# A nanobody against a bacterial receiver domain

A glutamate projects from a helix of the cyclic-phosphate processing receiver domain-containing protein of the Rhizobium/Agrobacterium group, and a nanobody curls its CDR2 loop around it. All structures here are predictions, and every effect on binding is computed from them rather than measured.

Target: MTEVNETVSGWVLFLDDEREPPKSADVWNKEVVHAKNIREFIAAIEERGEPFVVMFDWYLGSGEPDGLEAARWLVAYDREHDILKQGFIYDSQSSDREKARDIVRIIANHLADKFDTDPDDAAREARRRARAVTGPNTRPTPSRFRFGRR

Starting nanobody: DVQLVESGGGLVQAGGSLRVSCAASGRTFSIPVMGWFRQAPGKEREFVAAILWLSGTTYYADSVKGRFTISRDSAKNTVYLQMNSLKPEDTAVYYCAARKPIPGSRYDRGEEYQYWGQGTQVTVSS

Structure prediction before any mutation:
């Protein structure tokens, strides 16, 4: 009998204004929801609840709130509604290393506080978990191929 | 404890307009999906419109696009359905509904809505 935990499906939330998710069907083996701005990000969570994985870009287009604002929203939403479980997987595909780290740190600090764990350990674990899910041949393509943008 | 109470139904001439309201007492952020459904005599209940409370995103059945507008007033915890250019085939009992997020779900699946009002009658005469 293999019915129980193996039949529960998750979904991936990919926040990026331009890039398509990497070949998600083959690698993530889960439905991928591509949100191009914070409004679509919020709508996806309203409709579906907790994602299995969230991937954040920072820049979401001229005049749009950025991926850090989306991460801050997710933290605030979880404080109020308790939707994120221990082991929640998240990362950033931003080509700006400091911005990517800022996004991961905000979420890692929140989850560490929520589950009473060390925030430095939480941040390292988050990056390890995200790498295990995306793998070396499945990482999102950085948008920095268009220089002067990100 | 969520209670949904519709109001604003009535009799209207074809081509006319009507706004129905749904007061959603007890609804919280954990129940962000609000919808309107309708059922005509002898027919199956059908989806009309939905709104996602936080994002403000709206969805409409093809049969009402361009004629109906769903909106919300967060201060009053109330959802509205503005119905314009009404046709006799819009005659139905209109139900307000609400649900929690559900993985893999869609906004138009009435059986996935947890909370329902008692309905308000809208009658469009020719």
């Amino acid at each position: 009998m293999t019915e129980v935990n193996e039949t529960v499906s998750g979904w991936v939330l990919f926040l990026d204004d331009e890039r398509e998710p990497p070949k998600s069907a083959d690698v993530w083996n889960k439905e991928v929801v591509h949100a191009k701005n914070i409004r679509e990000f919020i709508a996806a969570i309203e409709e579906r609840g907790e994602p299995f994985v969230v991937m954040f870009d920072w820049y979401l287009g001229s005049g749009e709130p950025d991926g850090l604002e989306a991460a801050r929203w997710l933290v605030a939403y979880d404080r109020e509604h308790d939707i994120l479980k221990q082991g929640f997987i998240y990362d950033s595909q931003s080509s700006d290393r400091e911005k990517a780290r800022d996004i991961v740190r905000i979420i890692a600090n929140h989850l560490a506080d929520k589950f009473d764990t060390d925030p430095d350990d939480a941040a390292r674990e988050a990056r390890r978990r995200a790498r295990a899910v995306t793998g070396p041949n499945t990482r999102p393509t950085p948008s920095r191929f268009r220089f002067g943008r990100r | 404890d969520v209670q949904l109470v519709e109001s604003g139904g009535g009799l209207v001439q074809a081509g006319g307009s009507l706004r129905v309201s749904c007061a959603a007492s007890g609804r919280t952020f954990s129940i962000p999906v609000m919808g309107w459904f309708r059922q005509a005599p002898g027919k199956e209940r059908e989806f009309v419109a939905a709104i996602l409370w936080l994002s403000g995103t709206t969805y409409y059945a093809d049969s009402v696009k361009g004629r109906f507008t769903i909106s919300r007033d967060s201060a009053k915890n109330t959802v509205y359905l503005q119905m314009n250019s009404l046709k006799p085939e819009d005659t139905a009992v209109y139900y307000c509904a609400a649900r929690k997020p559900i993985p893999g779900s869609r906004y138009d699946r009435g059986e996935e809505y947890q909370y329902w009002g008692q309905g308000t009658q809208v009658t469009v005469s020719s």

Numbering is sequential along each chain. The glutamate, target E46, accepts hydrogen bonds from the backbone of binder W53, L54 and S55. CDR1 lies against target H81, and CDR3 runs along target E46 to G49. Each round makes substitutions in the parent, the best nanobody so far.

## Round 1: S55->D

With S55->D, predicted binding is far weaker. The serine nestles against target I42 and A43 and hydrogen-bonds to E46 through both hydroxyl and backbone. Aspartate probably fails because it replaces a donor with a larger, negative group beside that carboxylate.

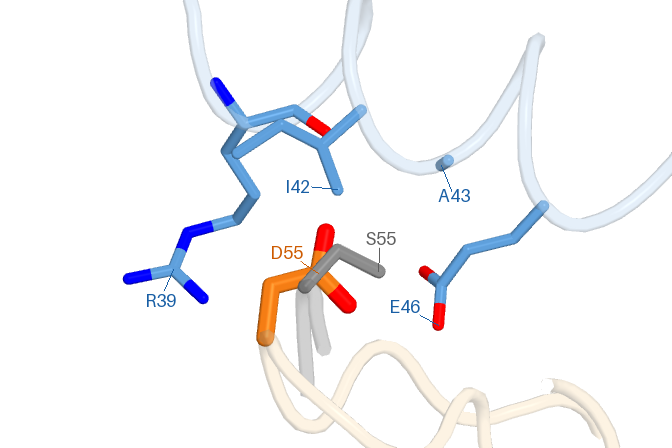
S55->D laid onto the parent's pose, with the old side chain gray, the new one orange and target R39, I42, A43 and E46 blue. Only one of the repeated predictions is pictured each time, with dashes for its possible hydrogen bonds; some don't hold up in repeat predictions, and the text doesn't count them.

## Round 2: R99->G

R99->G ranks lower. The arginine only grazes target E47, yet without it the nanobody cannot be placed reliably. Its charge may suit this acidic helix, or glycine may loosen CDR3.

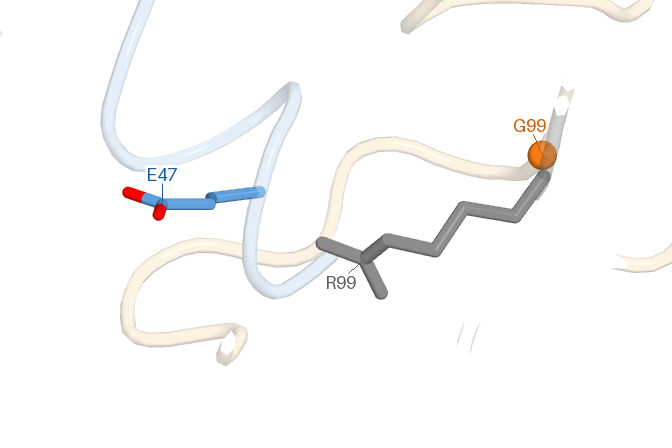
R99->G on the parent's pose, beside target E47.

## Round 3: Y107->T

Y107->T is predicted to be neutral, so the parent stays. Threonine rests against target E47, which the tyrosine only brushes. Binder L54 gains contact with target W73, and binder Y59 a hydrogen bond to E47. Binder F29 trades packing against target H81 for a backbone hydrogen bond, while binder P101 loses target R48. These shifts appear to cancel.

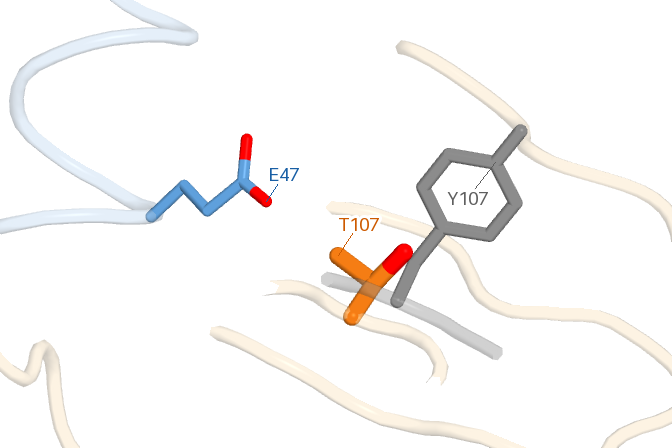
Y107->T beside target E47.

## Round 4: S30->P, L54->W, P103->I

Together, S30->P, L54->W and P103->I rank far lower. In the parent, L54 lies against target E46 and Y77, while S30 and P103 just reach target H81 and R48, respectively. The variant has no dependable placement. Tryptophan may crowd the loop that holds E46, but the three effects cannot be separated.

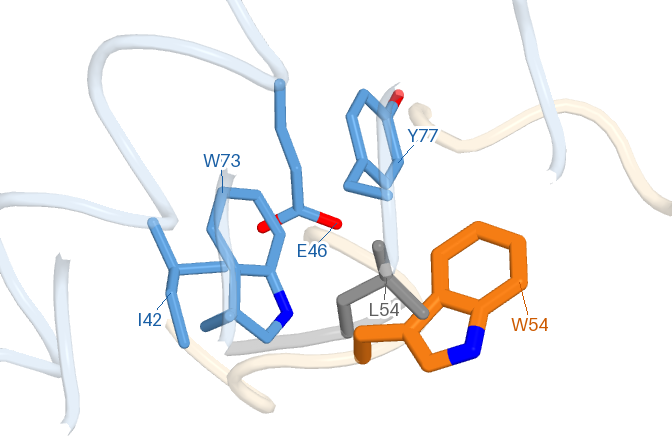
L54->W on the parent's pose, among target I42, E46, W73 and Y77.

## Round 5: W53->G, R106->G, Y107->N

A variant with W53->G, R106->G and Y107->N is much less likely to bind, by the model. W53 bonds to target E46 through its backbone, and the other two skim E47. Glycine could offer the same backbone bond, so the lack of a convincing complex may reflect loops losing their shape, with no single substitution clearly responsible.

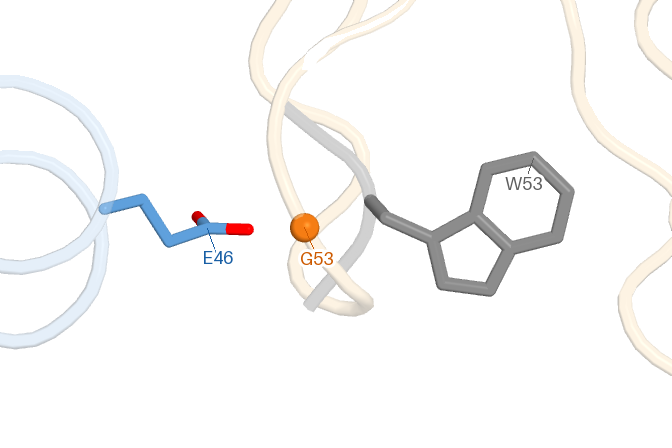
W53->G on the parent's pose, beside target E46.

## Round 6: L52->D

L52->D is predicted to be strongly deleterious. Leucine covers target A43 and E46. Aspartate would remove that nonpolar cover and bring negative charge toward the glutamate, which plausibly explains why no clear binding mode emerges.

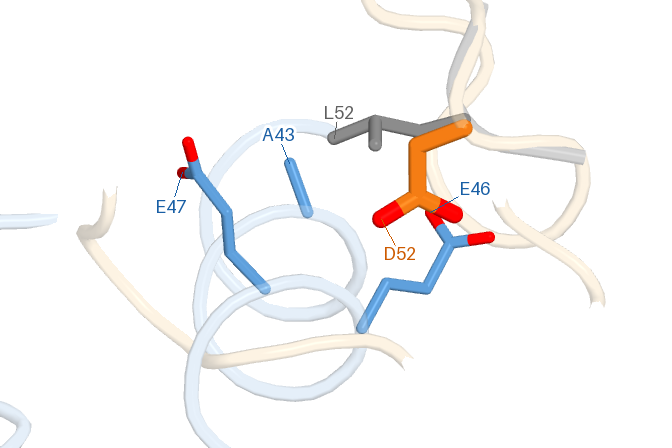
L52->D on the parent's pose, near target A43, E46 and E47.

## Round 7: T57->Y

T57->Y ranks higher and is carried forward. Threonine hardly reaches target R39 and A43, whereas tyrosine lies across R39, E40 and A43. A broad ring likely suits the alanine methyl and the aliphatic stems of the charged residues, outweighing a lost contact between binder L52 and target E46.

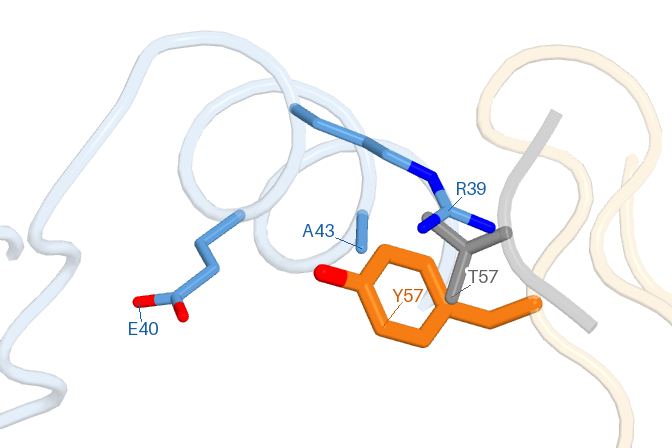
T57->Y with target R39, E40 and A43.

## Round 8: G56->D, Y57->R, I102->A

Predicted binding is probably weaker with G56->D, Y57->R and I102->A, and the parent is kept. Arginine retains target A43 but gives up the ring's contacts with R39 and E40, a possible cause. D56 finds no lasting partner where glycine grazes target R39, and A102 preserves the backbone hydrogen bond with target E47.

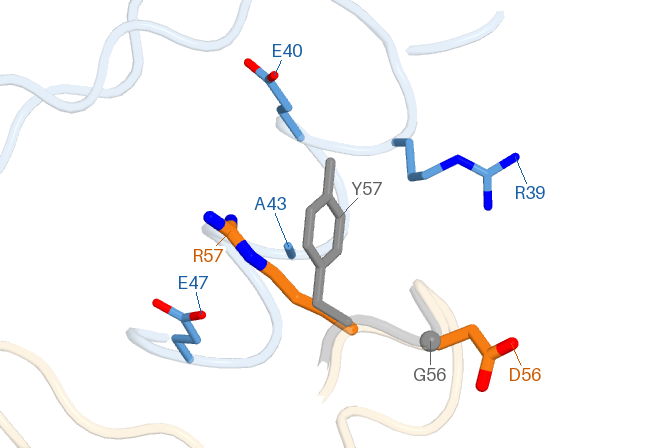
Y57->R and G56->D with target R39, E40, A43 and E47.

## Round 9: S55->T

S55->T ranks far lower. The parent's serine sits against target I42 and A43 and bonds to E46, its backbone now also bonding to R39. Threonine keeps a hydroxyl yet yields no reliable complex, suggesting that even an added methyl is too much here.

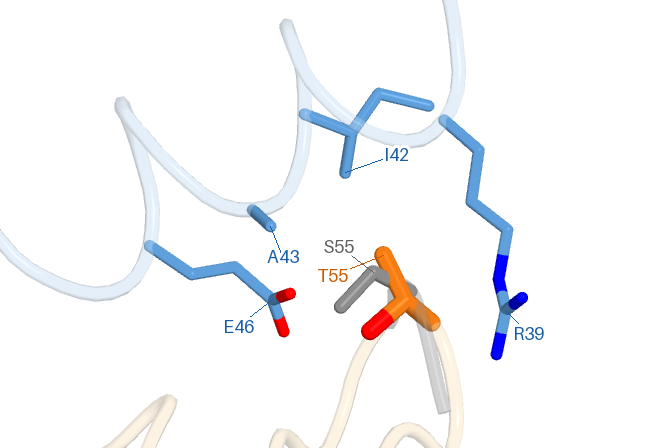
S55->T on the parent's pose, among target R39, I42, A43 and E46.

## Round 10: E112->Y

E112->Y leaves predicted binding essentially unchanged and is not adopted. Neither side chain at this CDR3 position makes a persistent contact with the target, which likely explains the indifference.

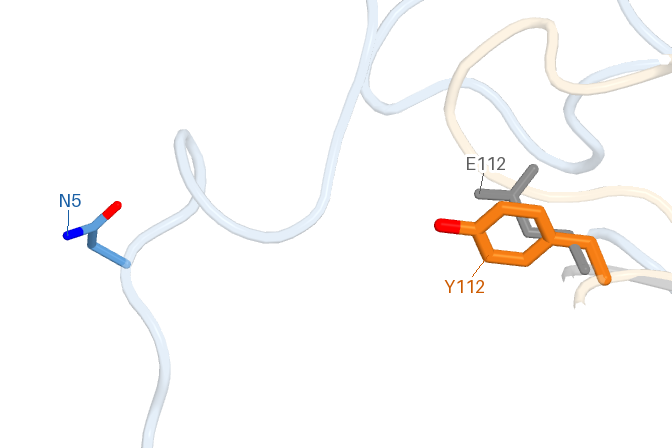
E112->Y with target N5.

## Round 11: S55->R

By the model, S55->R makes binding much less likely. Arginine might seem a natural partner for target E46, but the variant finds no settled position. Its long side chain presumably cannot fit where serine tucks against target I42 and A43.

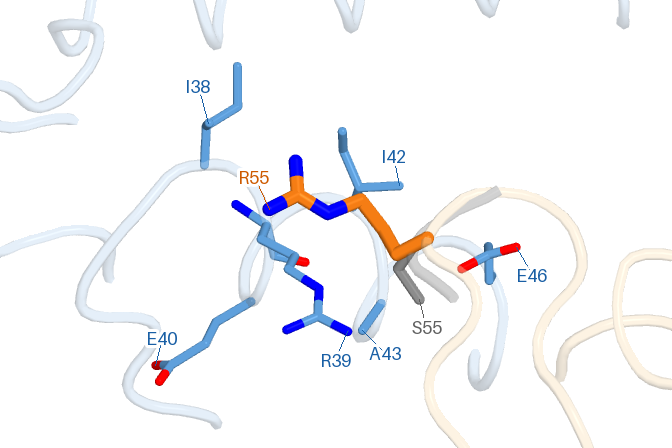
S55->R on the parent's pose, among target I38, R39, E40, I42, A43 and E46.

## Round 12: P101->D

The prediction for P101->D is strongly deleterious. Proline fits against target E46, R48 and G49, and the aspartate variant cannot be placed with confidence. It probably both relaxes CDR3 and puts negative charge near the target's glutamates.

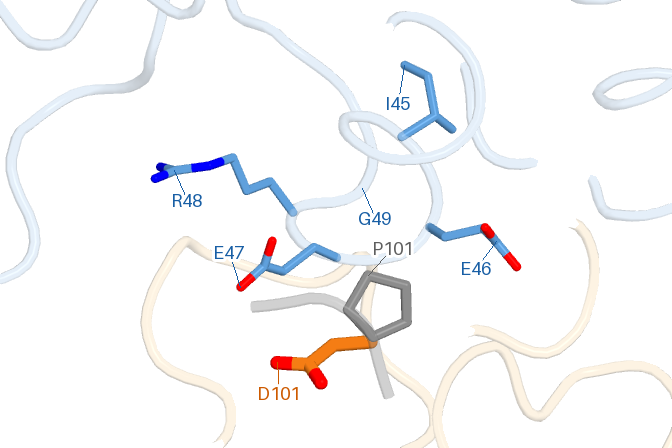
P101->D on the parent's pose, along target I45 to G49.

## Round 13: Y57->S

Y57->S ranks lower than the parent. Serine seems too short to span target R39, E40 and A43 as the ring does, and the modelled complex becomes uncertain.

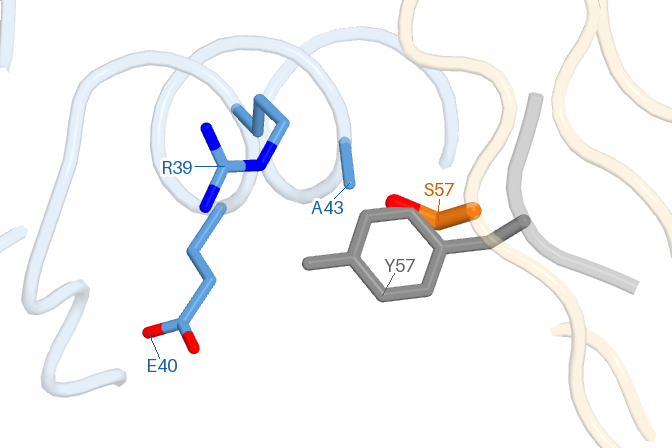
Y57->S with target R39, E40 and A43.

## Round 14: Y57->K

Predicted binding is weaker with Y57->K. Lysine could in principle pair with target E40, but no trustworthy arrangement appears. A flexible cation next to target R39 is apparently a poor replacement for a flat ring.

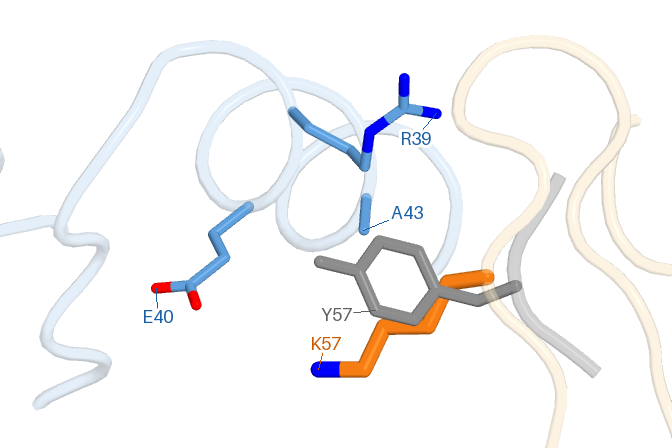
Y57->K with target R39, E40 and A43.

## Round 15: Y57->F

Y57->F ranks about level with the parent, which keeps its tyrosine. Phenylalanine covers the same target residues, R39, E40 and A43, implying that the ring matters and its hydroxyl is dispensable.

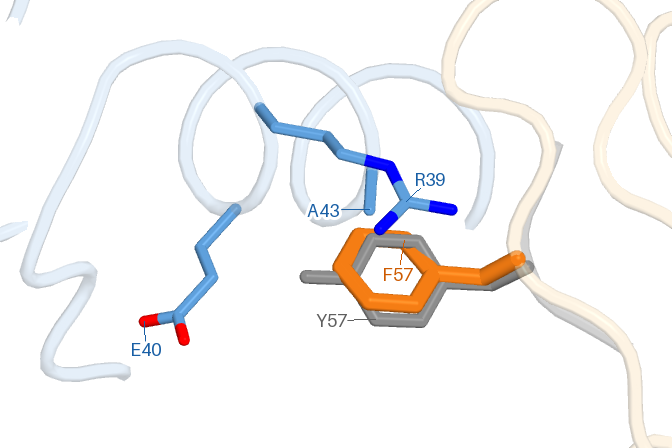
Y57->F with target R39, E40 and A43.

## Round 16: F29->S, S105->G, R109->T

The combination of F29->S, S105->G and R109->T is predicted to be beneficial and becomes the parent. Where phenylalanine leans on target H81, serine hydrogen-bonds to E80 and, through its backbone, to H81. Position 105 still only skims target E47 and R48, and position 109 remains without a regular partner.

Elsewhere, binder L52 gains contact with target E46 and E47, and binder R99 bonds to the E46 backbone. The new hydrogen bonds may explain the gain, but no substitution can be credited alone.

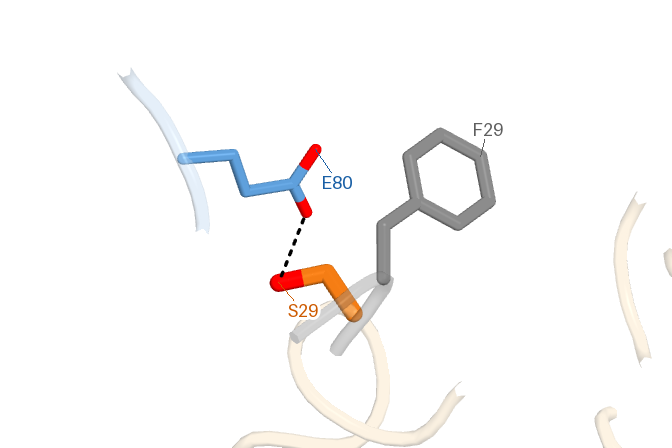
F29->S beside target E80, with the old binder laid onto the new pose.

## Round 17: S55->Q

With S55->Q, the design ranks far lower. Glutamine can donate hydrogen bonds, as serine does to target E46, but no credible complex results. Size again seems the obstacle, with target I42 and A43 so close.

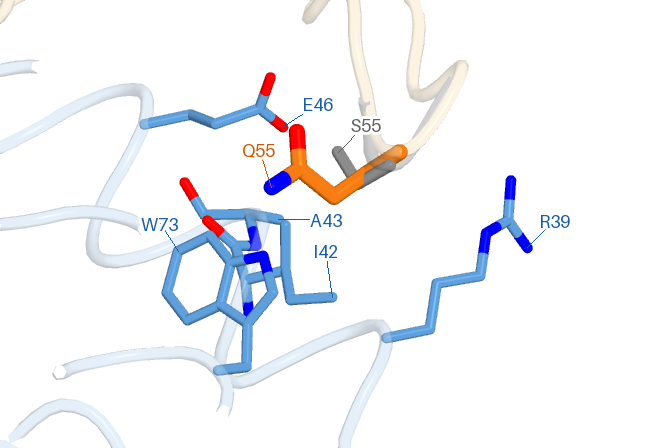
S55->Q on the parent's pose, among target R39, I42, A43, E46 and W73.

## Round 18: P32->S

P32->S strengthens predicted binding and is kept. Serine maintains proline's contact with target E46 and adds a hydrogen bond to its backbone, which proline cannot donate. That bond likely contributes to the gain. Meanwhile binder P101 reaches target Y77, and binder L52 lets go of E46 and E47.

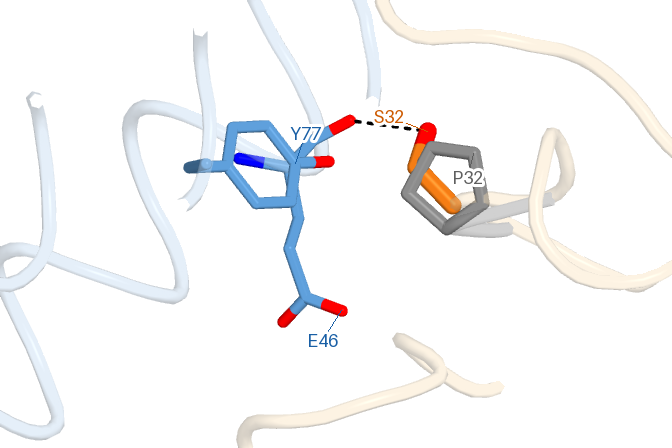
P32->S with target E46 and Y77.

## The final design

The best design carries F29->S, P32->S, T57->Y, S105->G and R109->T. It ranks far higher than the starting nanobody, and its interface is predicted with confidence.

Final nanobody: DVQLVESGGGLVQAGGSLRVSCAASGRTSSISVMGWFRQAPGKEREFVAAILWLSGYTYYADSVKGRFTISRDSAKNTVYLQMNSLKPEDTAVYYCAARKPIPGGRYDTGEEYQYWGQGTQVTVSS

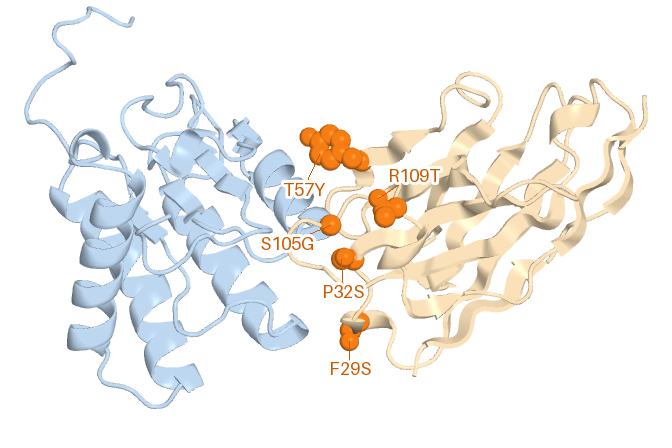
The final complex, with the target pale blue, the binder pale orange and side chains that differ from the start as orange spheres.

## What this target wants

The predictions favor a binder that surrounds target E46 with hydrogen-bond donors. The backbone of binder residues 53 to 55 and the S55 hydroxyl hold its carboxylate, while binder S32 and R99 engage its backbone. Position 55 appears to need serine's small size, since aspartate, threonine, arginine and glutamine all rank far lower.

Around this polar center, the favored contacts are largely nonpolar. Binder L52 covers target A43, and binder L54 meets target I42, W73 and Y77. An aromatic ring at binder position 57, tyrosine or phenylalanine, spans target R39, E40 and A43.

In the final model, binder P101 rests on target Y77, H81 and I83, and the CDR3 backbone pairs with that of target R48 and G49. Binder R99, R106 and Y107 gather around target E47, with R106 forming a salt bridge despite the like charge of R48 nearby. Binder S29 offers hydrogen bonds to target E80 and H81, though its separate value is untested.

The predictions argue against acidic side chains at binder positions 52, 55 and 101, added bulk at 55, glycine at 99, and trading the ring at 57 for a short or flexible side chain.